# Nanobody substitutions against a lipoprotein SmpA/OmlA domain-containing protein

Target, a lipoprotein SmpA/OmlA domain-containing protein: MLSRCDLIKGAAVALLILSTQGAWAQETKMNLFKIVTIKDEIVVGLSAEELQALGGNDASAVAHALAQKGDLSVWQYNVHRGPNGELQQAPTAKIGLLASASLRVEPYTTPYKIVPHP

Starting nanobody, numbered sequentially along the chain: QVQLVESGGGLVQSGDSLRLSCTASGRSVSNYLLGWYRQAPGKRRELVADIESDGTTYYADSVKGRFTISRDNTKDTVYLQMNSLKPEDTAVYYCNALSRSTGKEYWGKGTQVTVSS

Modelled complex:
């Protein structure tokens, strides 16, 4: 128990602190996409890792994966007023996108700070 | 596109109340963040209050307890009830509608509120 606690403090604490170090200096970049349907437009966000899991890095990868799988579970990104009065583009709900011939995926750029999803 | 038309501004005395209205046309704004901003001469435009589609409100500290924002989604209208008005509330009040899903913003042309002492 004591040697395990000391090992955890020496090695595991250094590894557990990785999330607090600037060693991850790159902020997680969220890639935003506009989902255009006949009825509406919404914004969703995916990380680079999530895009790679879909087989690419852009809107085409999202559209292709959606058509191939039939559906995707993604975070919807809405504009939200933060607690200090600033507007942010932030994840609000994890939603199901259903494939449709009329659905288009476009890249999206926001003037607001983007908050990473959980 | 969304067009916003404000009404209800005017000249009142300190301590009076006014109710501003802003009606949207062109498309429904039921899923928009609706708000009121104001700009006094020589000052930057500042947020007064906004209200989300679910009714969640935010107020600037300078108006808390005196102003109340509300919305009627069936009429695509947002209201600002301004009680206990002070000369420092004198400004042009602008309606704002922001699409929460795309970030697109629309502004009204403004309505003048003047509060004399």
């Amino acid at each position: 128990m004591l040697s395990r606690c000391d090992l955890i403090k020496g090695a595991a604490v250094a590894l557990l602190i990785l999330s607090t170090q600037g060693a991850w200096a790159q902020e997680t970049k969220m890639n935003l996409f506009k989902i255009v349907t006949i009825k509406d437009e919404i914004v969703v966000g995916l990380s680079a890792e999530e895009l790679q899991a879909l087989g690419g890095n852009d809107a085409s990868a999202v559209a292709h994966a959606l058509a191939q799988k039939g559906d995707l579970s993604v975070w919807q990104y809405n504009v939200h007023r933060g607690p200090n009065g600033e507007l942010q583009q932030a994840p609000t709900a994890k939603i199901g996108l259903l494939a449709s011939a009329s659905l288009r995926v476009e890249p999206y750029t926001t003037p607001y700070k983007i908050v990473p999803h959980p | 596109q969304v067009q916003l038309v404000e009404s209800g501004g005017g000249l009142v005395q300190s301590g009076d109340s006014l109710r501003l209205s802003c009606t949207a046309s062109g498309r429904s704004v039921s899923n928009y963040l609706l708000g009121w901003y104001r700009q006094a001469p020589g000052k930057r435009r500042e947020l007064v209050a906004d209200i989300e589609s679910d009714g969640t409100t935010y107020y600037a500290d300078s108006v808390k307890g005196r102003f109340t924002i509300s919305r009627d989604n069936t009429k695509d209208t947002v209201y600002l009830q301004m009680n206990s008005l002070k000369p420092e509330d004198t400004a042009v009040y602008y309606c704002n509608a922001l699409s929460r899903s795309t970030g697109k913003e629309y502004w009204g042309k403004g309505t003048q509120v003047t509060v004399s002492s």

All structures and binding effects described here were computed, not measured.

1. Gly103Ala was predicted to destabilize the complex. Gly103, in the nanobody's CDR3, had only grazed target Val79, Tyr108 and Tyr112. The alanine mutant could not be placed reliably, so no contacts explained the loss, although the loop may need glycine's small size or backbone freedom here.

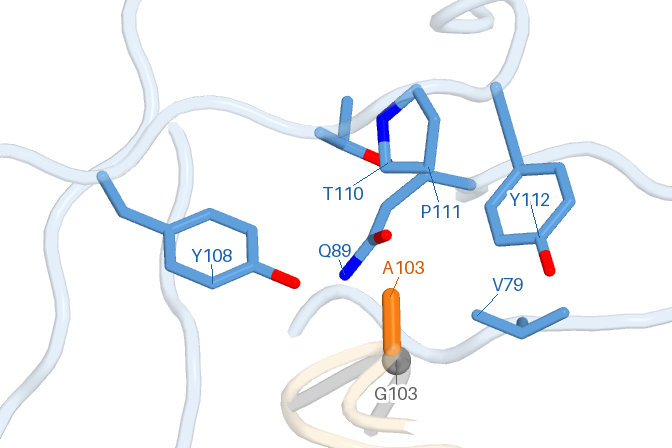
Gly103Ala near target Val79, Tyr108 and Tyr112, with the old side chain in gray, the new one in orange and target residues in blue. Here and below, any dashes link polar atoms that lie close in one sampled model; some don't hold up in repeat predictions, and the text doesn't count them.

2. Thr102Ile was computed to be unfavorable. This CDR3 threonine had rested against target Glu41 and hydrogen-bonded through its backbone to target Tyr108. Isoleucine keeps the branched shape but lacks the hydroxyl. The mutant's position on the target was uncertain, leaving the cause unclear.

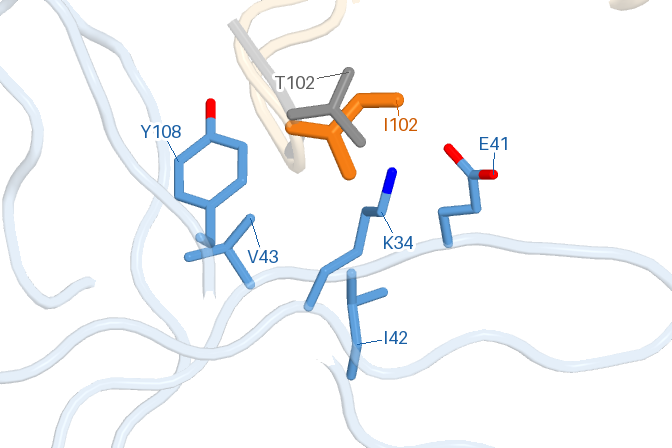
Thr102Ile with target Glu41, Ile42, Val43 and Tyr108.

3. Leu33Phe left computed binding about the same. In CDR1, leucine had lightly brushed target Arg81 and Leu87, whereas the larger ring lay against target Val79, His80 and Leu87. Nanobody Leu98 lost its own contact with Val79, so one hydrophobic contact may simply have replaced another. The starting sequence remained the working design.

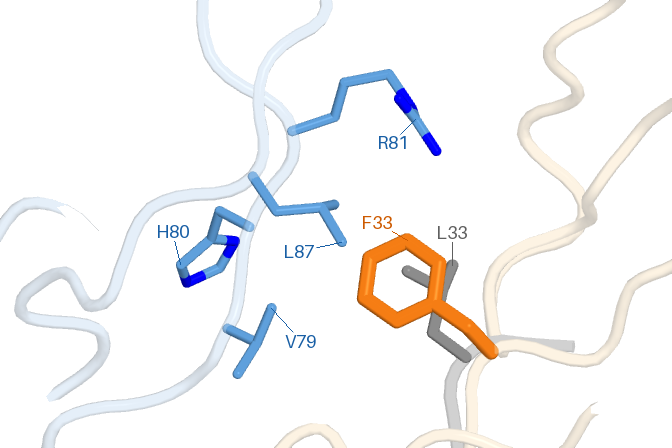
Leu33Phe with target Val79, His80, Arg81 and Leu87.

4. Asp50Tyr + Tyr58Asp gave a predicted loss. In CDR2, Asp50 had formed a salt bridge with target Arg81, and Tyr58 had lain against target Arg81 and Gly85. The swap yielded no dependable model of the complex. Moving the acid and the ring probably disrupted the arginine's surroundings, but the two effects could not be separated.

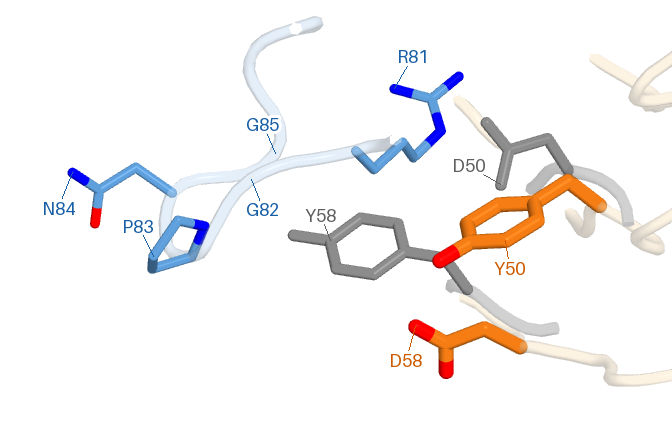
Asp50Tyr + Tyr58Asp beside the target stretch from Arg81 to Gly85.

5. Thr102Ile + Glu105Met was predicted to stabilize the complex and became the working design. Ile102 kept threonine's contact with target Glu41 and its backbone hydrogen bond to target Tyr108. Also in CDR3, Glu105 had skimmed target Tyr112, and methionine skimmed both Tyr112 and Leu87. Since Thr102Ile alone had been unfavorable, Glu105Met made the difference in this background, perhaps because an uncharged chain suits those hydrophobic neighbors. It was not tried alone.

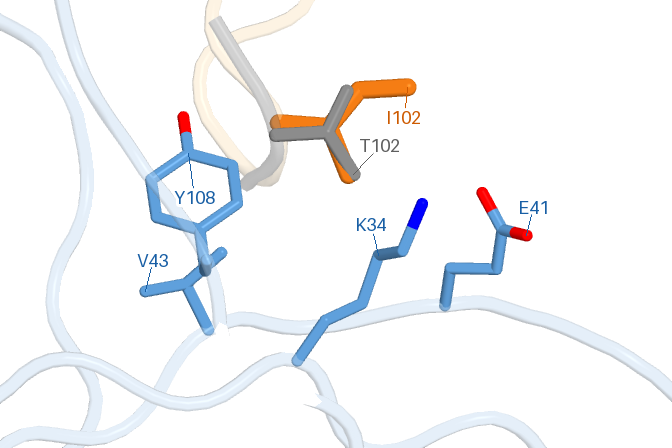
Thr102Ile with target Lys34, Glu41, Val43 and Tyr108.

6. With Gly103Ser, computed binding went down sharply. In the working design, the backbone of Gly103 hydrogen-bonded to target Tyr112. The serine mutant had no well-defined placement, but its loss alongside that of alanine suggested that even a small side chain, polar or not, fits poorly here.

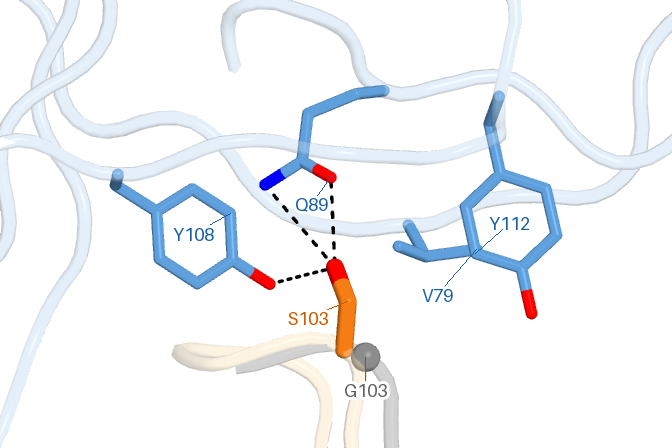
Gly103Ser with target Val79, Gln89, Tyr108 and Tyr112.

7. The predicted effect of Leu33Lys + Tyr58Lys was strongly negative. Leu33 had sat at the fringe of target Arg81 and Leu87, and Tyr58 had covered target Arg81 and Gly85. No trustworthy arrangement emerged for the mutant. Two new positive charges near the arginine could be repulsive, and losing the ring could also be costly, but neither substitution was isolated.

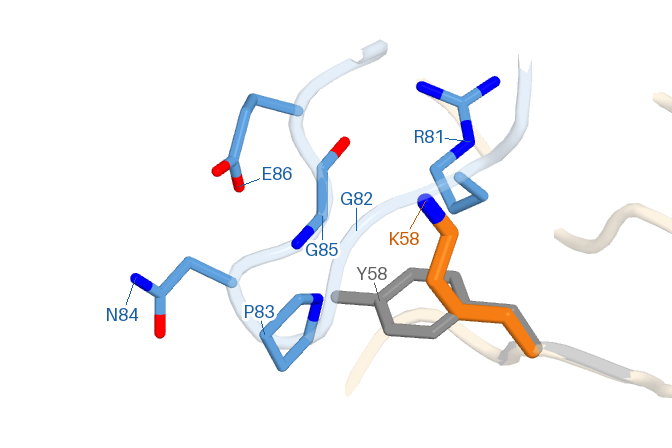
Tyr58Lys, with the mutant laid onto the earlier design's pose, beside target Arg81 to Glu86.

8. Leu98Ile produced a large predicted gain and was carried into the working design. This CDR3 leucine had contacted target Val79 and Leu87, while isoleucine retained only Leu87. Elsewhere in the nanobody, Glu52 gained a hydrogen bond to target His80, the Ser101 backbone gained one to target Gln89, and Ile102 settled against target Tyr108. The benefit therefore seemed indirect: a side chain branching closer to the backbone may have seated the loops better.

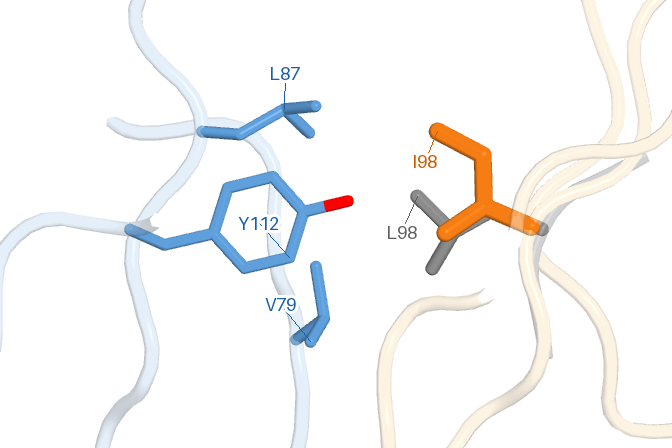
Leu98Ile with target Val79, Leu87 and Tyr112.

9. Leu33Ser + Gly103Pro was computed to be highly unfavorable. Leu33 had made only marginal contact with target Arg81 and Leu87, while Gly103 had supplied the backbone hydrogen bond to target Tyr112. The mutant's binding geometry was unresolved. Proline restricts the backbone and lacks an amide hydrogen, making it a plausible cause, though the serine could also have contributed.

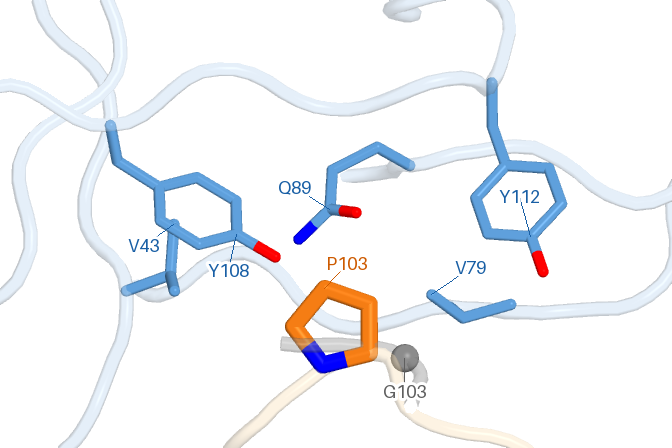
Gly103Pro with target Val43, Val79, Tyr108 and Tyr112.

10. Leu33Ile had essentially no predicted effect and was not kept. Isoleucine exchanged leucine's glancing contacts with target Arg81 and Leu87 for a firmer one with target Val79, and nanobody Glu52 came to rest against target His80. As with phenylalanine, a different hydrophobic side chain was accommodated without evident benefit.

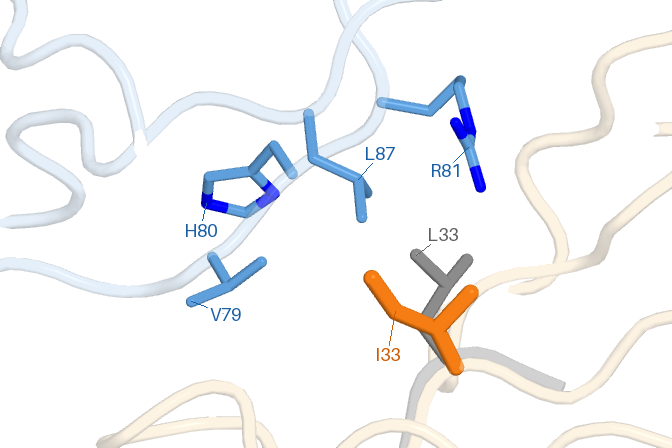
Leu33Ile with target Val79, His80, Arg81 and Leu87.

11. Computed binding held steady with Ser99Asn, which was set aside. This CDR3 serine had just reached target Val79, and asparagine made no lasting target contact. Nanobody Ile98 and Ile102 picked up contacts with target Val79 and Ile42, respectively, and Ser101 paired its backbone with target Val43. However, the hydrogen bonds to target His80 and Gln89 disappeared, as did the contact between nanobody Arg100 and target Asn78. These shifts apparently balanced out.

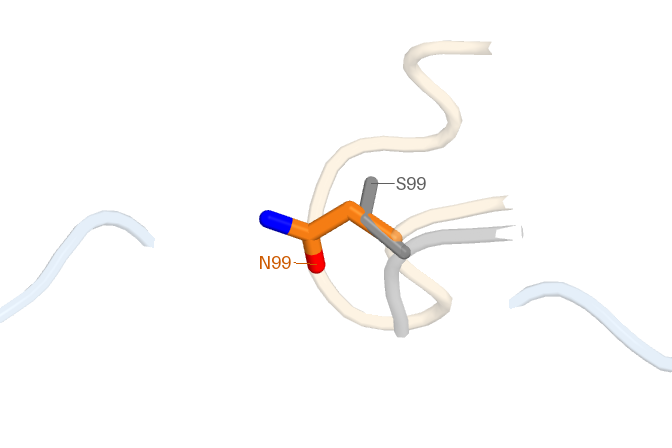
Ser99Asn, with no target residue close enough to be drawn.

12. Gly103Ala, now made in the updated working design, was predicted to destabilize the complex severely. Alanine pressed against target Tyr112 in place of glycine's backbone hydrogen bond. Nanobody Ser101 lost its bond to target Gln89, and Ile102 left target Tyr108. New contacts from nanobody Ile98 to target Val79 and from Arg100 to target His80 did not compensate. The added methyl group appeared to displace the loop, consistent with the other losses at this position.

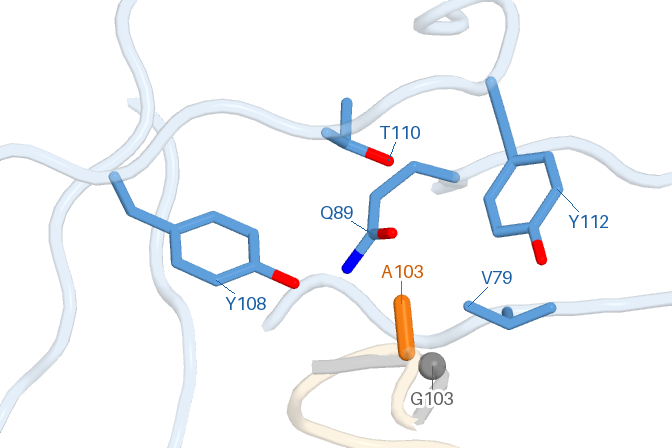
Gly103Ala with target Val79, Gln89, Tyr108 and Tyr112.

13. Ile98Trp brought a large predicted loss. Isoleucine had fitted against target Leu87, but the tryptophan mutant could not be positioned with any certainty. Given how much the subtle change from leucine had mattered, the indole was probably too bulky for this site.

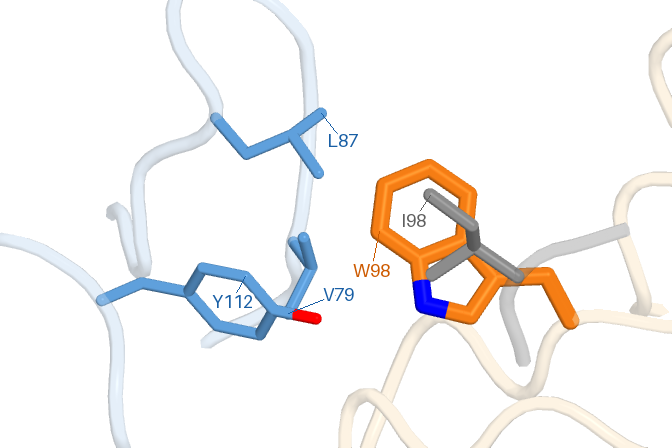
Ile98Trp with target Val79, Leu87 and Tyr112.

14. Ser101Asp was computed to be roughly neutral and was not adopted. Both versions of this CDR3 residue touched target Ile42 and made a backbone hydrogen bond to target Gln89. Aspartate gave up serine's hydrogen bond to the backbone of target Glu41 and bonded to target Gln76 and Asn78 instead, apparently an even exchange of polar partners.

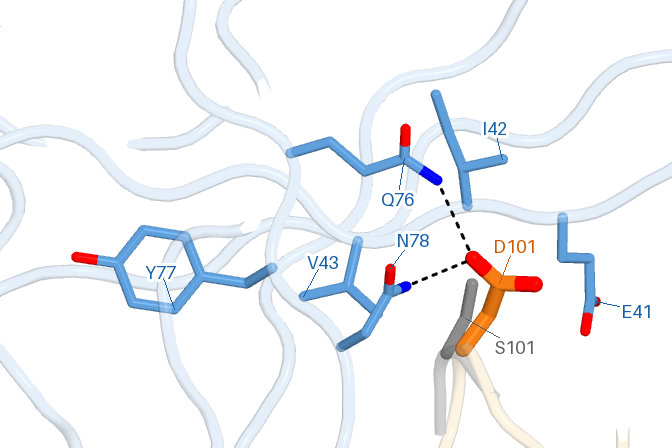
Ser101Asp with target Glu41, Ile42, Gln76 and Asn78.

15. Arg100Gln raised computed binding and joined the working design. This CDR3 arginine had leaned on target Asn78 and paired backbones with target Val79. Glutamine lost the Asn78 contact but kept the pairing and added a side-chain hydrogen bond to the Val79 backbone, which may explain the gain. Nanobody Glu52 and Ile98 gained contacts with target His80 and Val79, respectively. Ser101 traded its bond to target Gln89 for backbone pairing with target Val43, while Ile102 moved off target Tyr108's side.

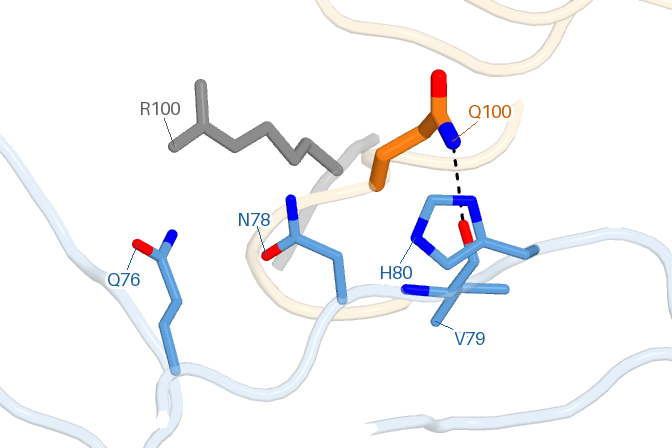
Arg100Gln with target Gln76, Asn78, Val79 and His80.

16. For Ser101Gly, the predicted effect was negative. Serine had hydrogen-bonded to the backbones of target Glu41 and Val43, whereas glycine bonded only to target Gln89. Nanobody Gln100 lost its side-chain bond to target Val79, and Ile102 left target Glu41 and Ile42, although they gained contacts with target Asn78 and Tyr108, respectively. Unlike aspartate, glycine offered no substitute polar side chain, and it may have loosened the loop.

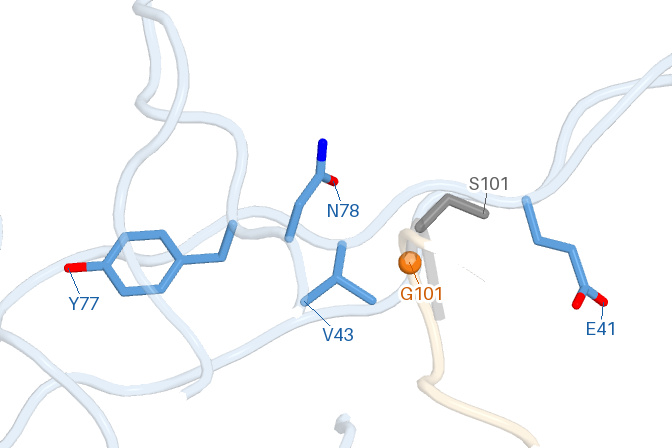
Ser101Gly with target Glu41, Val43, Tyr77 and Asn78.

The best design carried Leu98Ile + Arg100Gln + Thr102Ile + Glu105Met. It showed a large predicted gain over the starting nanobody, and its interface was modelled with confidence.

Final sequence: QVQLVESGGGLVQSGDSLRLSCTASGRSVSNYLLGWYRQAPGKRRELVADIESDGTTYYADSVKGRFTISRDNTKDTVYLQMNSLKPEDTAVYYCNAISQSIGKMYWGKGTQVTVSS

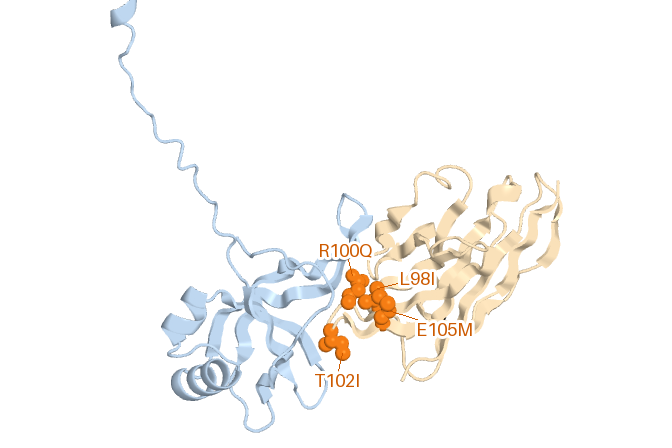
The final complex, with the target in pale blue, the nanobody in pale orange and side chains that differ from the start as orange spheres.

The predictions favored a binder that surrounds target Arg81. Nanobody Asp50 supplied the salt bridge, framework Tyr37 a hydrogen bond, and Leu47 and Tyr58 the packing, while Glu52 bonded to target His80 and the Arg81 backbone. Paired substitutions that swapped the acid and ring, or brought lysines nearby, were computed to be unfavorable.

In CDR3, the predictions favored hydrogen bonds to the target's strand backbones, from Gln100 to Val79 and from Ser101 to Glu41 and Val43. Position 101 accepted a small polar side chain, serine or aspartate, better than glycine. Position 98 did best with isoleucine against target Val79 and Leu87, and poorly with tryptophan. Ile102, along target Glu41 to Val43, was favored only in combination with Met105, which lay against target Tyr112. Position 103 called for glycine, with its backbone bond to Tyr112, as every mutant replacing it gave a predicted loss. Position 33 tolerated other hydrophobic residues and position 99 tolerated asparagine, neither with a predicted gain.